Researcher: Which surface of the target, a Peptidase M15A C-terminal domain-containing protein, does this minibinder cover? Here are the sequences.

Target: MLLRDTANFKIVKFACQHCGALKLDLALLMLAQALREHFGEPLKVESGYRCPVHNKAVGGAENSRHLHGDAVDLHLLNKDRGNFQKLQKLYDTALALNPNGGVGLYDWGVHVDTRGEKARWDYRSDKYKEVMGKMDV

Starting binder: MIKTLKLFFEVKDKNGNVIQKVIVELPVPEDEIKNIDLDNLTKLVRDMKKVMEKKYKSKGAKKAVFKYAKTEEGTIYRVPN

The predicted pose of the binder on its target:
């Protein structure tokens, strides 16, 4: 990493929302940028690195990859809320680009991480599951 | 090989008291650690200071101060605040 932002993401957006501390995996930053490029539309970094205090406060798992700086939650923009086709495209893109890491599907977007092993989960509400159908793995 | 560069910040109140110490850890390829782009470091430091000042405003933050960056081998980098 050359200590600079990617074309679409500022490094500082990955800092802990609670304390501003940061750990950042290079593979994660590159994955986020590749996902943005292939998705083709803007995404919001909602959560990158979480310090232990913040992770506990938001109910994160004790072994959350956000604690290590190799995970990010990418949200669809507010104007894209409820756009099932865009959510499906985002998820399909994440699966294609991150076959060997974590991909989590939510109503708001995706979690991705570079943990080095495949992990999949689907935390969409029942409304989203009814409209969009089952999660590919 | 990827090495860690640590950036050390202090958030201070209006009286100059340190209210928070913040560490930013960044991956740097080993072949780049001896030739850190100081302009990029300066820009990142400025961006991080703004983030910290905003986050700690409700706790009385007046400013964030960048102290230095340190490589795993102990090399120190400083840029203007």
């Amino acid at each position: 990493m050359l200590l600079r932002d990617t074309a679409n993401f500022k490094i500082v957006k990955f800092a802990c929302q609670h304390c501003g501390a940061l750990k950042l995996d290079l593979a994660l930053l590159m994955l986020a940028q590749a996902l943005r490029e292939h998705f083709g539309e803007p995404l919001k970094v909602e959560s990158g690195y979480r310090c232990p205090v913040h992770n506990k406060a938001v109910g994160g798992a004790e072994n959350s990859r956000h604690l290590h700086g190799d995970a990010v939650d990418l949200h669809l923009l507010n104007k894209d809320r409820g756009n099932f086709q865009k959510l499906q495209k985002l998820y399909d893109t994440a699966l294609a680009l991150n076959p060997n890491g974590g991909v989590g599907l939510y109503d708001w977007g995706v979690h991705v991480d570079t943990r080095g092993e495949k992990a999949r989960w689907d935390y969409r509400s029942d409304k989203y599951k009814e409209v969009m159908g089952k999660m590919d793995v | 090989m990827i090495k860690t560069l640590k950036l050390f910040f202090e958030v201070k109140d209006k009286n100059g008291n340190v209210i928070q110490k913040v560490i930013v850890e960044l991956p740097v390829p080993e072949d780049e650690i001896k030739n850190i782009d100081l302009d990029n470091l300066t820009k990142l430091v400025r961006d991080m200071k703004k983030v910290m000042e905003k986050k700690y405003k409700s706790k009385g933050a007046k400013k964030a101060v960048f102290k230095y960056a340190k490589t795993e081998e102990g090399t120190i980098y400083r840029v203007p605040n």

Modeller: It covers the N-terminal region. The binder's second strand pairs with the target strand around L22 to L24, while its second helix lies across target L3, K10, I11, V12 and the Q17 to G20 loop. All structures and effects here are computed, not measured, and come from comparing predicted interfaces.

Researcher: Binder L44, in the second helix, rests against target I11. What does L44N do?

Modeller: It is expected to reduce affinity. Asparagine hydrogen-bonds to the backbone of target L3 but leaves I11, and binder E25 loses its backbone bond to target L24. A polar group probably cannot replace the hydrophobic packing.

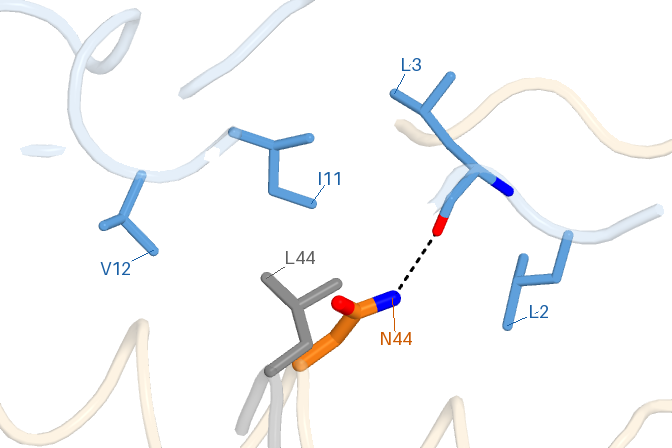
L44N beside target L3, I11 and V12, with the old side chain gray, the new one orange and target residues blue. Each close-up shows one of several predicted models, with close polar atoms joined by dashes; only those that persist from model to model count as bonds in the text.

Researcher: In the same helix, N40 bonds to the backbone of target L2 and touches L3. How does N40R fare?

Modeller: This mutation is predicted to be deleterious. Arginine gives up both contacts and lies against target R4, where like charges probably repel.

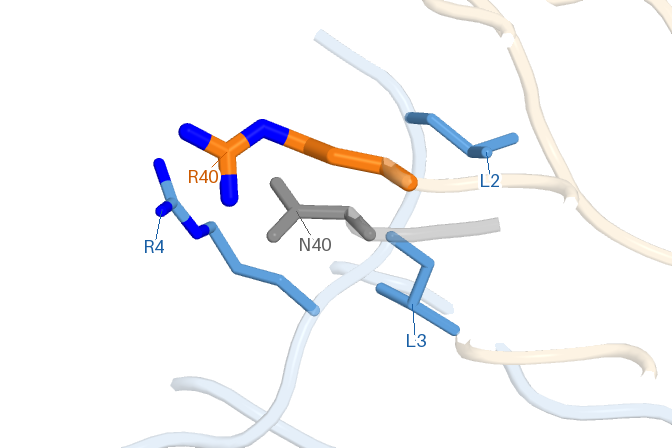
N40R with target L2, L3 and R4.

Researcher: What about V24F? That valine, in the binder's second strand, packs against target L22.

Modeller: It is expected to hurt badly. No reliable binding pose emerges, perhaps because the ring is too bulky to fit between the paired strands.

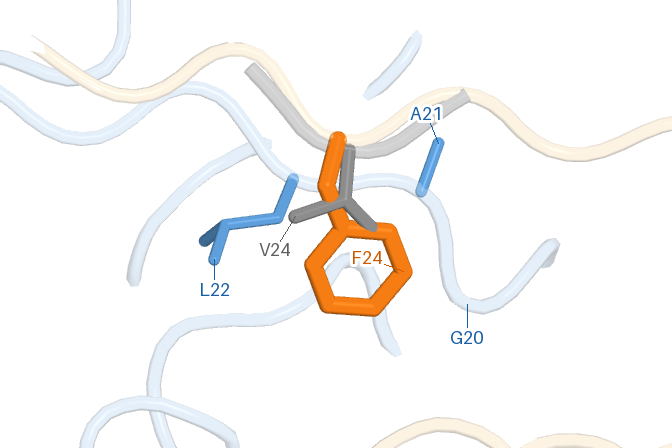
V24F with target G20, A21 and L22.

Researcher: Binder V51, in the second helix, contacts target V12. And V51L?

Modeller: That is expected to enhance affinity, so this candidate becomes the parent sequence. Leucine touches the same V12, and its longer reach may fill the space more snugly.

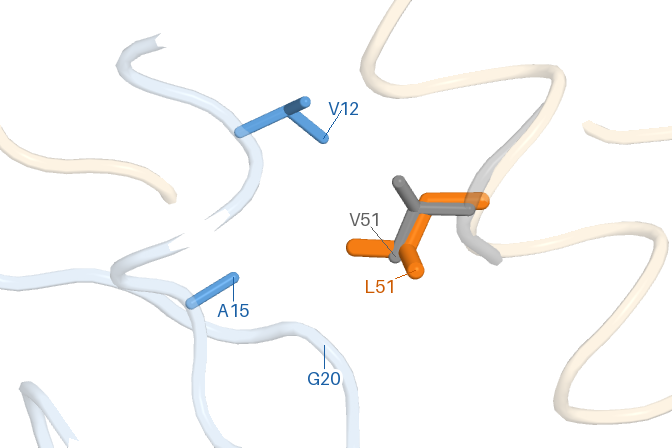
V51L with target V12, A15 and G20.

Researcher: Binder E25 makes backbone hydrogen bonds with target L22 and L24 and leans on K23. What happens with E25D?

Modeller: The change is expected to hurt. Aspartate keeps the L22 bond and K23 contact but loses the bond to L24. The charge is unchanged, so side-chain length or aspartate's weaker preference for strands may be responsible.

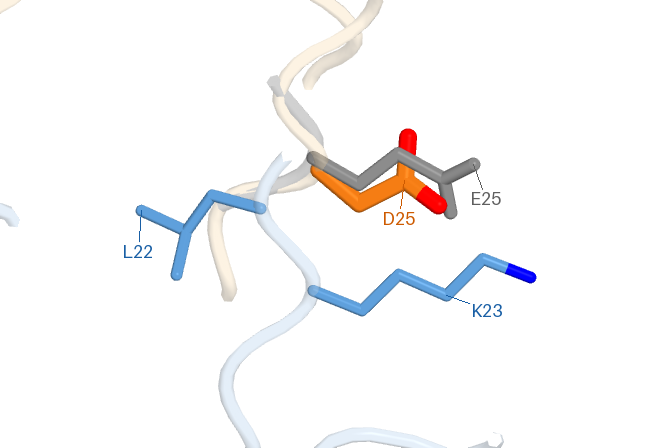
E25D with target L22 and K23.

Researcher: In the binder's first strand, L5 only grazes target L2 in this parent sequence. What does L5F bring?

Modeller: It is predicted to be neutral, and leucine stays. The ring reaches target L3, apparently without adding much.

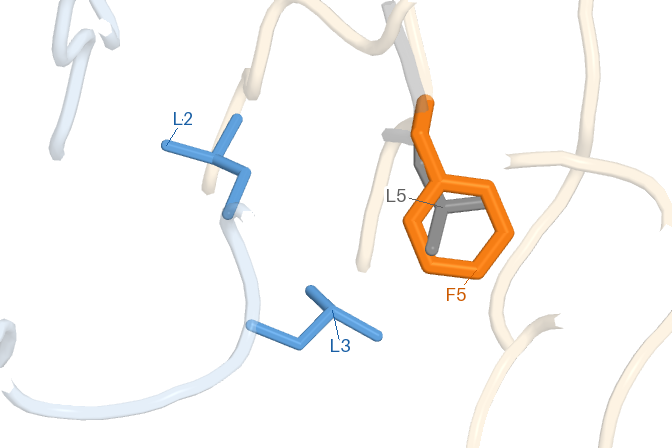
L5F with target L2 and L3.

Researcher: Back at binder V24, against target L22, how does V24P compare?

Modeller: Proline is expected to reduce affinity. It still touches L22, but neighbouring I23 loses its backbone bond to that residue, and binder M48 leaves target V12. A new salt bridge from binder D37 to target R4 does not compensate. Proline probably distorts the strand.

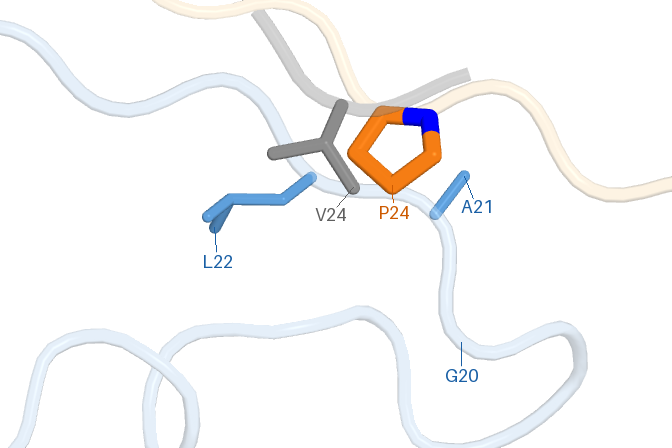
V24P with target G20, A21 and L22.

Researcher: Binder I23 itself pairs with target L22 through its backbone. Does I23V matter?

Modeller: Affinity is expected to stay about the same, so the parent sequence stands. Valine keeps the bond, which suggests the backbone does the work here.

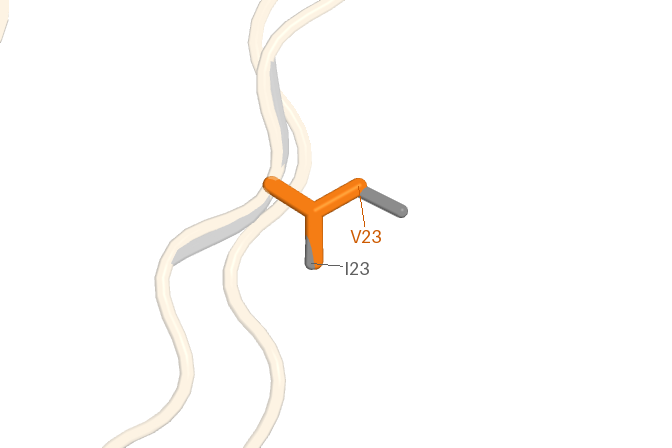
I23V, with no target residue close enough to be drawn.

Researcher: I2, in the binder's first strand, touches target L26. What about I2V?

Modeller: This candidate is predicted to be neutral and is not kept. Valine only brushes target L26, while the binder's own L26 picks up target L24. The original contact seems dispensable.

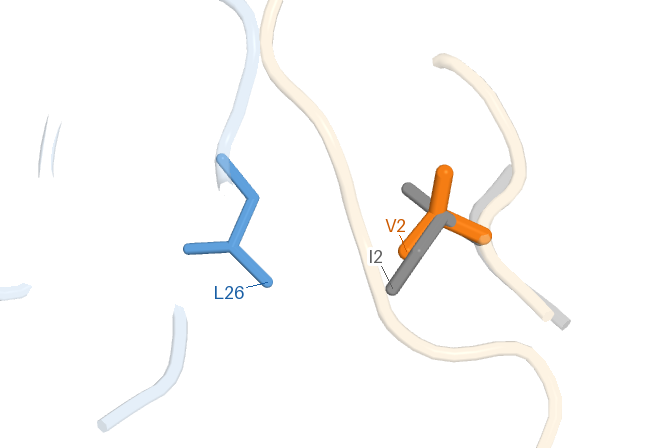
I2V with target L26.

Researcher: K55, in the binder's second helix, lies along target Q17 to G20 and bonds to the Q17 backbone. What does K55E do?

Modeller: A large drop in affinity is predicted, with no dependable pose. Lysine can donate a hydrogen bond to a backbone carbonyl and glutamate cannot, which may explain it.

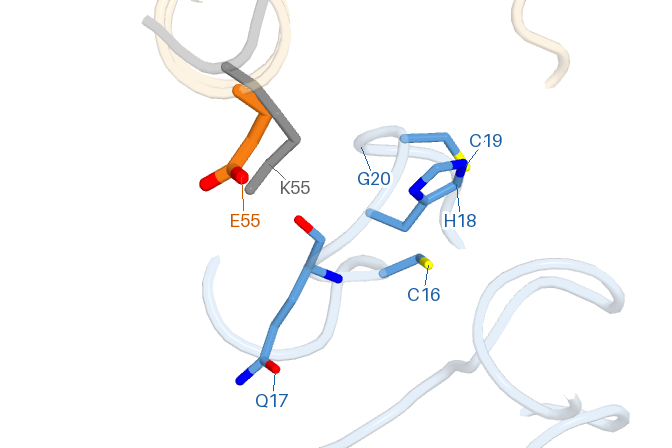
K55E with the target loop from C16 to G20.

Researcher: Binder I36 sits in a loop against target L2. And I36V?

Modeller: It is expected neither to help nor to hurt, and isoleucine stays. Valine makes only a glancing contact with target L3, so this packing probably contributes little.

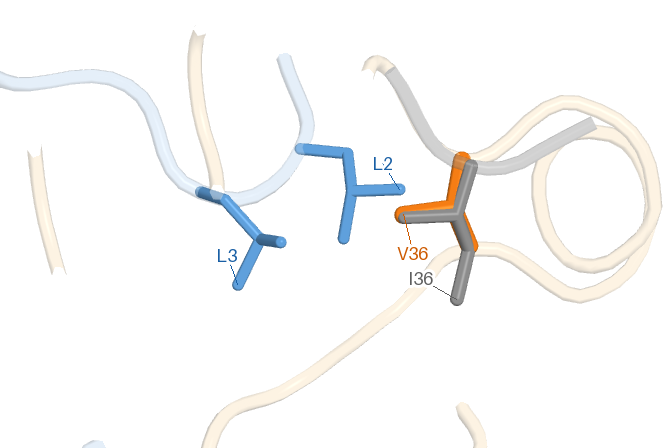
I36V with target L2 and L3.

Researcher: The binder's L26, in the second strand, lightly touches target L3, I11 and L22. How does L26R fare?

Modeller: It is predicted to be strongly deleterious, and the complex has no convincing arrangement. Those neighbours are all hydrophobic, so the likely cost is burying a charge among them.

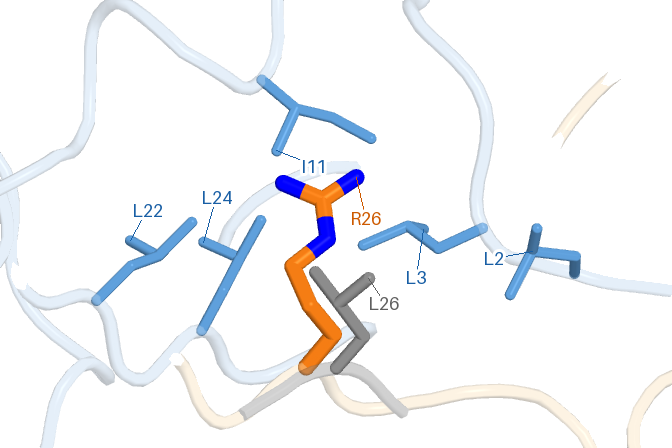
L26R laid onto the parent sequence's pose, with target L3, I11, L22 and L24.

Researcher: D47, in the binder's second helix, forms a salt bridge with target K10, touches V12 and sits near the like-charged D5. What about D47Y?

Modeller: Tyrosine is expected to reduce affinity sharply, leaving no trustworthy pose. It removes the charge that pairs with K10 and adds bulk, and either could be the cause.

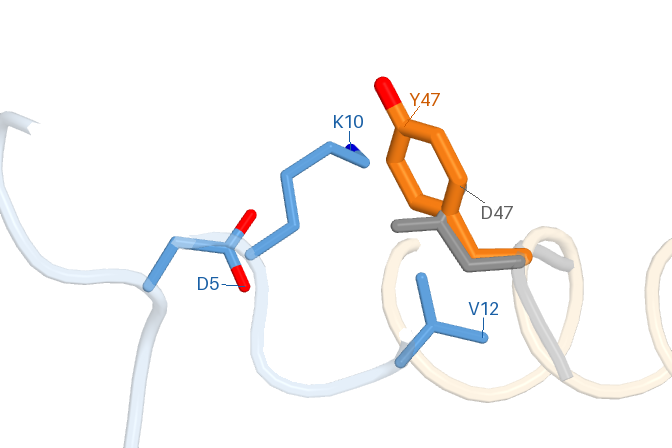
D47Y laid onto the parent sequence's pose, with target D5, K10 and V12.

Researcher: Binder E25 pairs with target L22 and L24 and rests on K23. What happens with E25F?

Modeller: That is predicted to be deleterious. Like aspartate, phenylalanine keeps L22 and K23 but loses the L24 bond. Binder P27 also leaves target L24 and L26, and the salt bridge to target K10 breaks. Phenylalanine suits strands, so strand preference cannot explain both results. Glutamate's length and charge together may suit the spot beside K23.

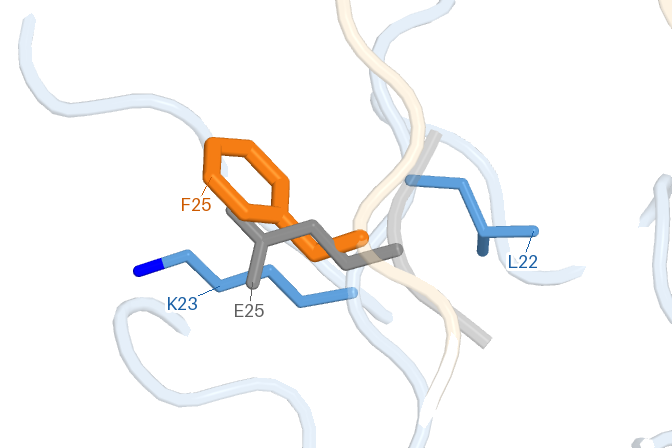
E25F with target L22 and K23.

Researcher: M52, in the binder's second helix, hardly reaches target G20. What does M52Y do?

Modeller: It is expected to help, and it joins V51L in the parent sequence. Tyrosine packs against G20 and hydrogen-bonds to its backbone. Glycine leaves that backbone exposed, which probably suits a flat ring with a hydroxyl. Binder D37 also gains a salt bridge to target R4.

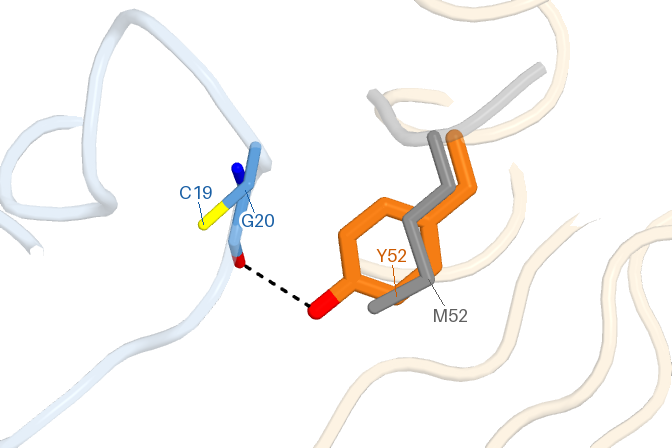
M52Y with target C19 and G20.

Researcher: Binder L44 still packs against target I11. How about L44W?

Modeller: This mutation is expected to hurt severely, and no pose can be assigned with confidence. Taken with the asparagine result, it suggests a site that needs a hydrophobic side chain of moderate size.

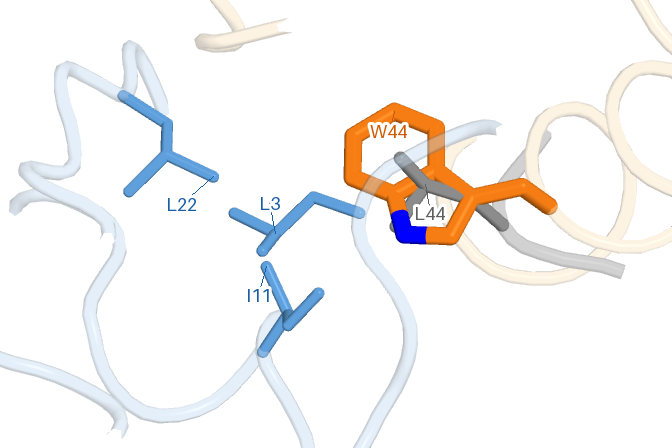
L44W with target L3, I11 and L22.

Researcher: Binder L51 contacts target V12. With Y52 now beside it, what does the reversion L51V do?

Modeller: It is predicted to be highly deleterious. Valine still touches V12, but binder D47 loses both that residue and its salt bridge to target K10. Leucine may hold the helix in position. This loss exceeds the earlier gain from leucine, so the effect may depend on Y52.

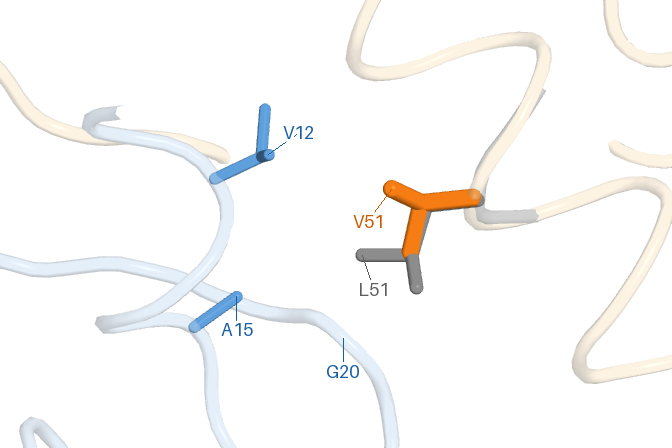
L51V with target V12, A15 and G20.

Researcher: P27, in the binder's second strand, now touches target L3 and L26. And P27F?

Modeller: The mutation is predicted to be beneficial and is carried forward. Phenylalanine packs along target K23, L24 and D25 and makes backbone hydrogen bonds with target L24 and L26. Binder E25 pairs with target L24 again, though the salt bridge to R4 goes. Proline lacks a backbone NH, so replacing it probably lets the strand pairing extend. The ring's own share is not isolated.

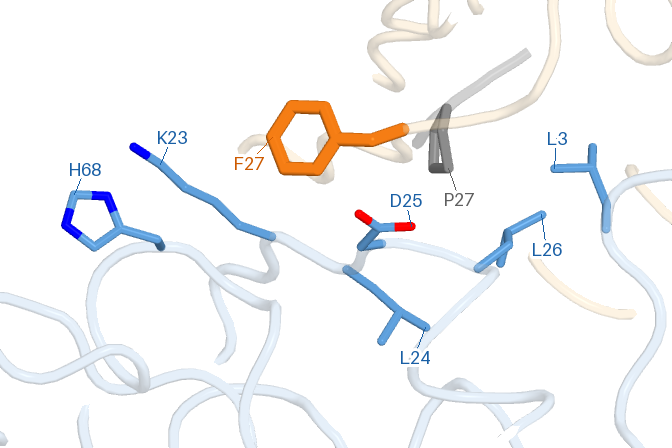
P27F with target K23, L24, D25, L26 and H68.

Researcher: Which design is best overall?

Modeller: The one combining V51L, M52Y and P27F. Its interface is confidently predicted, and its expected affinity is far above that of the starting binder.

Final binder: MIKTLKLFFEVKDKNGNVIQKVIVELFVPEDEIKNIDLDNLTKLVRDMKKLYEKKYKSKGAKKAVFKYAKTEEGTIYRVPN

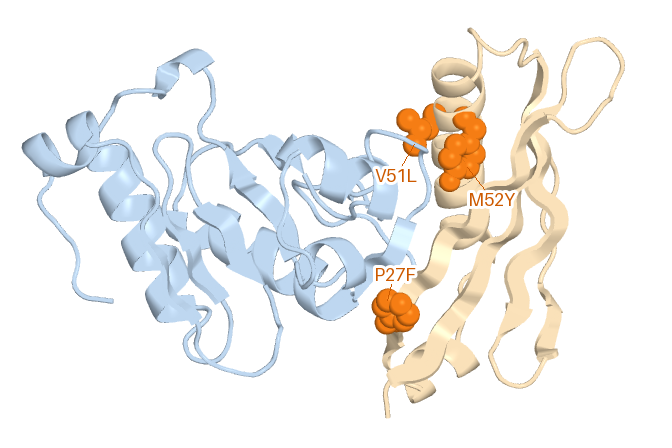
The final complex, with the target pale blue, the binder pale orange and side chains that differ from the start as orange spheres.

Researcher: So what does this target want from a binder?

Modeller: The predictions favor a strand whose backbone pairs with target L22, L24 and L26. Along it, they favor a compact hydrophobic residue at binder position 24, glutamate at 25, leucine at 26 and phenylalanine at 27.

On the binder's helix, they favor leucines at 44 and 51 against target I11 and V12, and aspartate at 47 opposite target K10. They also favor side chains that hydrogen-bond to exposed target backbone: asparagine at 40, tyrosine at 52 and lysine at 55. Binder positions 2, 5, 23 and 36 tolerate the hydrophobic swaps tried.

They argue against proline in the pairing strand, large rings at binder 24, 44 or 47, a polar group at 44, and shortening 51. Charge is also disfavored where it is misplaced: buried at binder 26, positive beside target R4, or negative against the target's Q17 to G20 loop.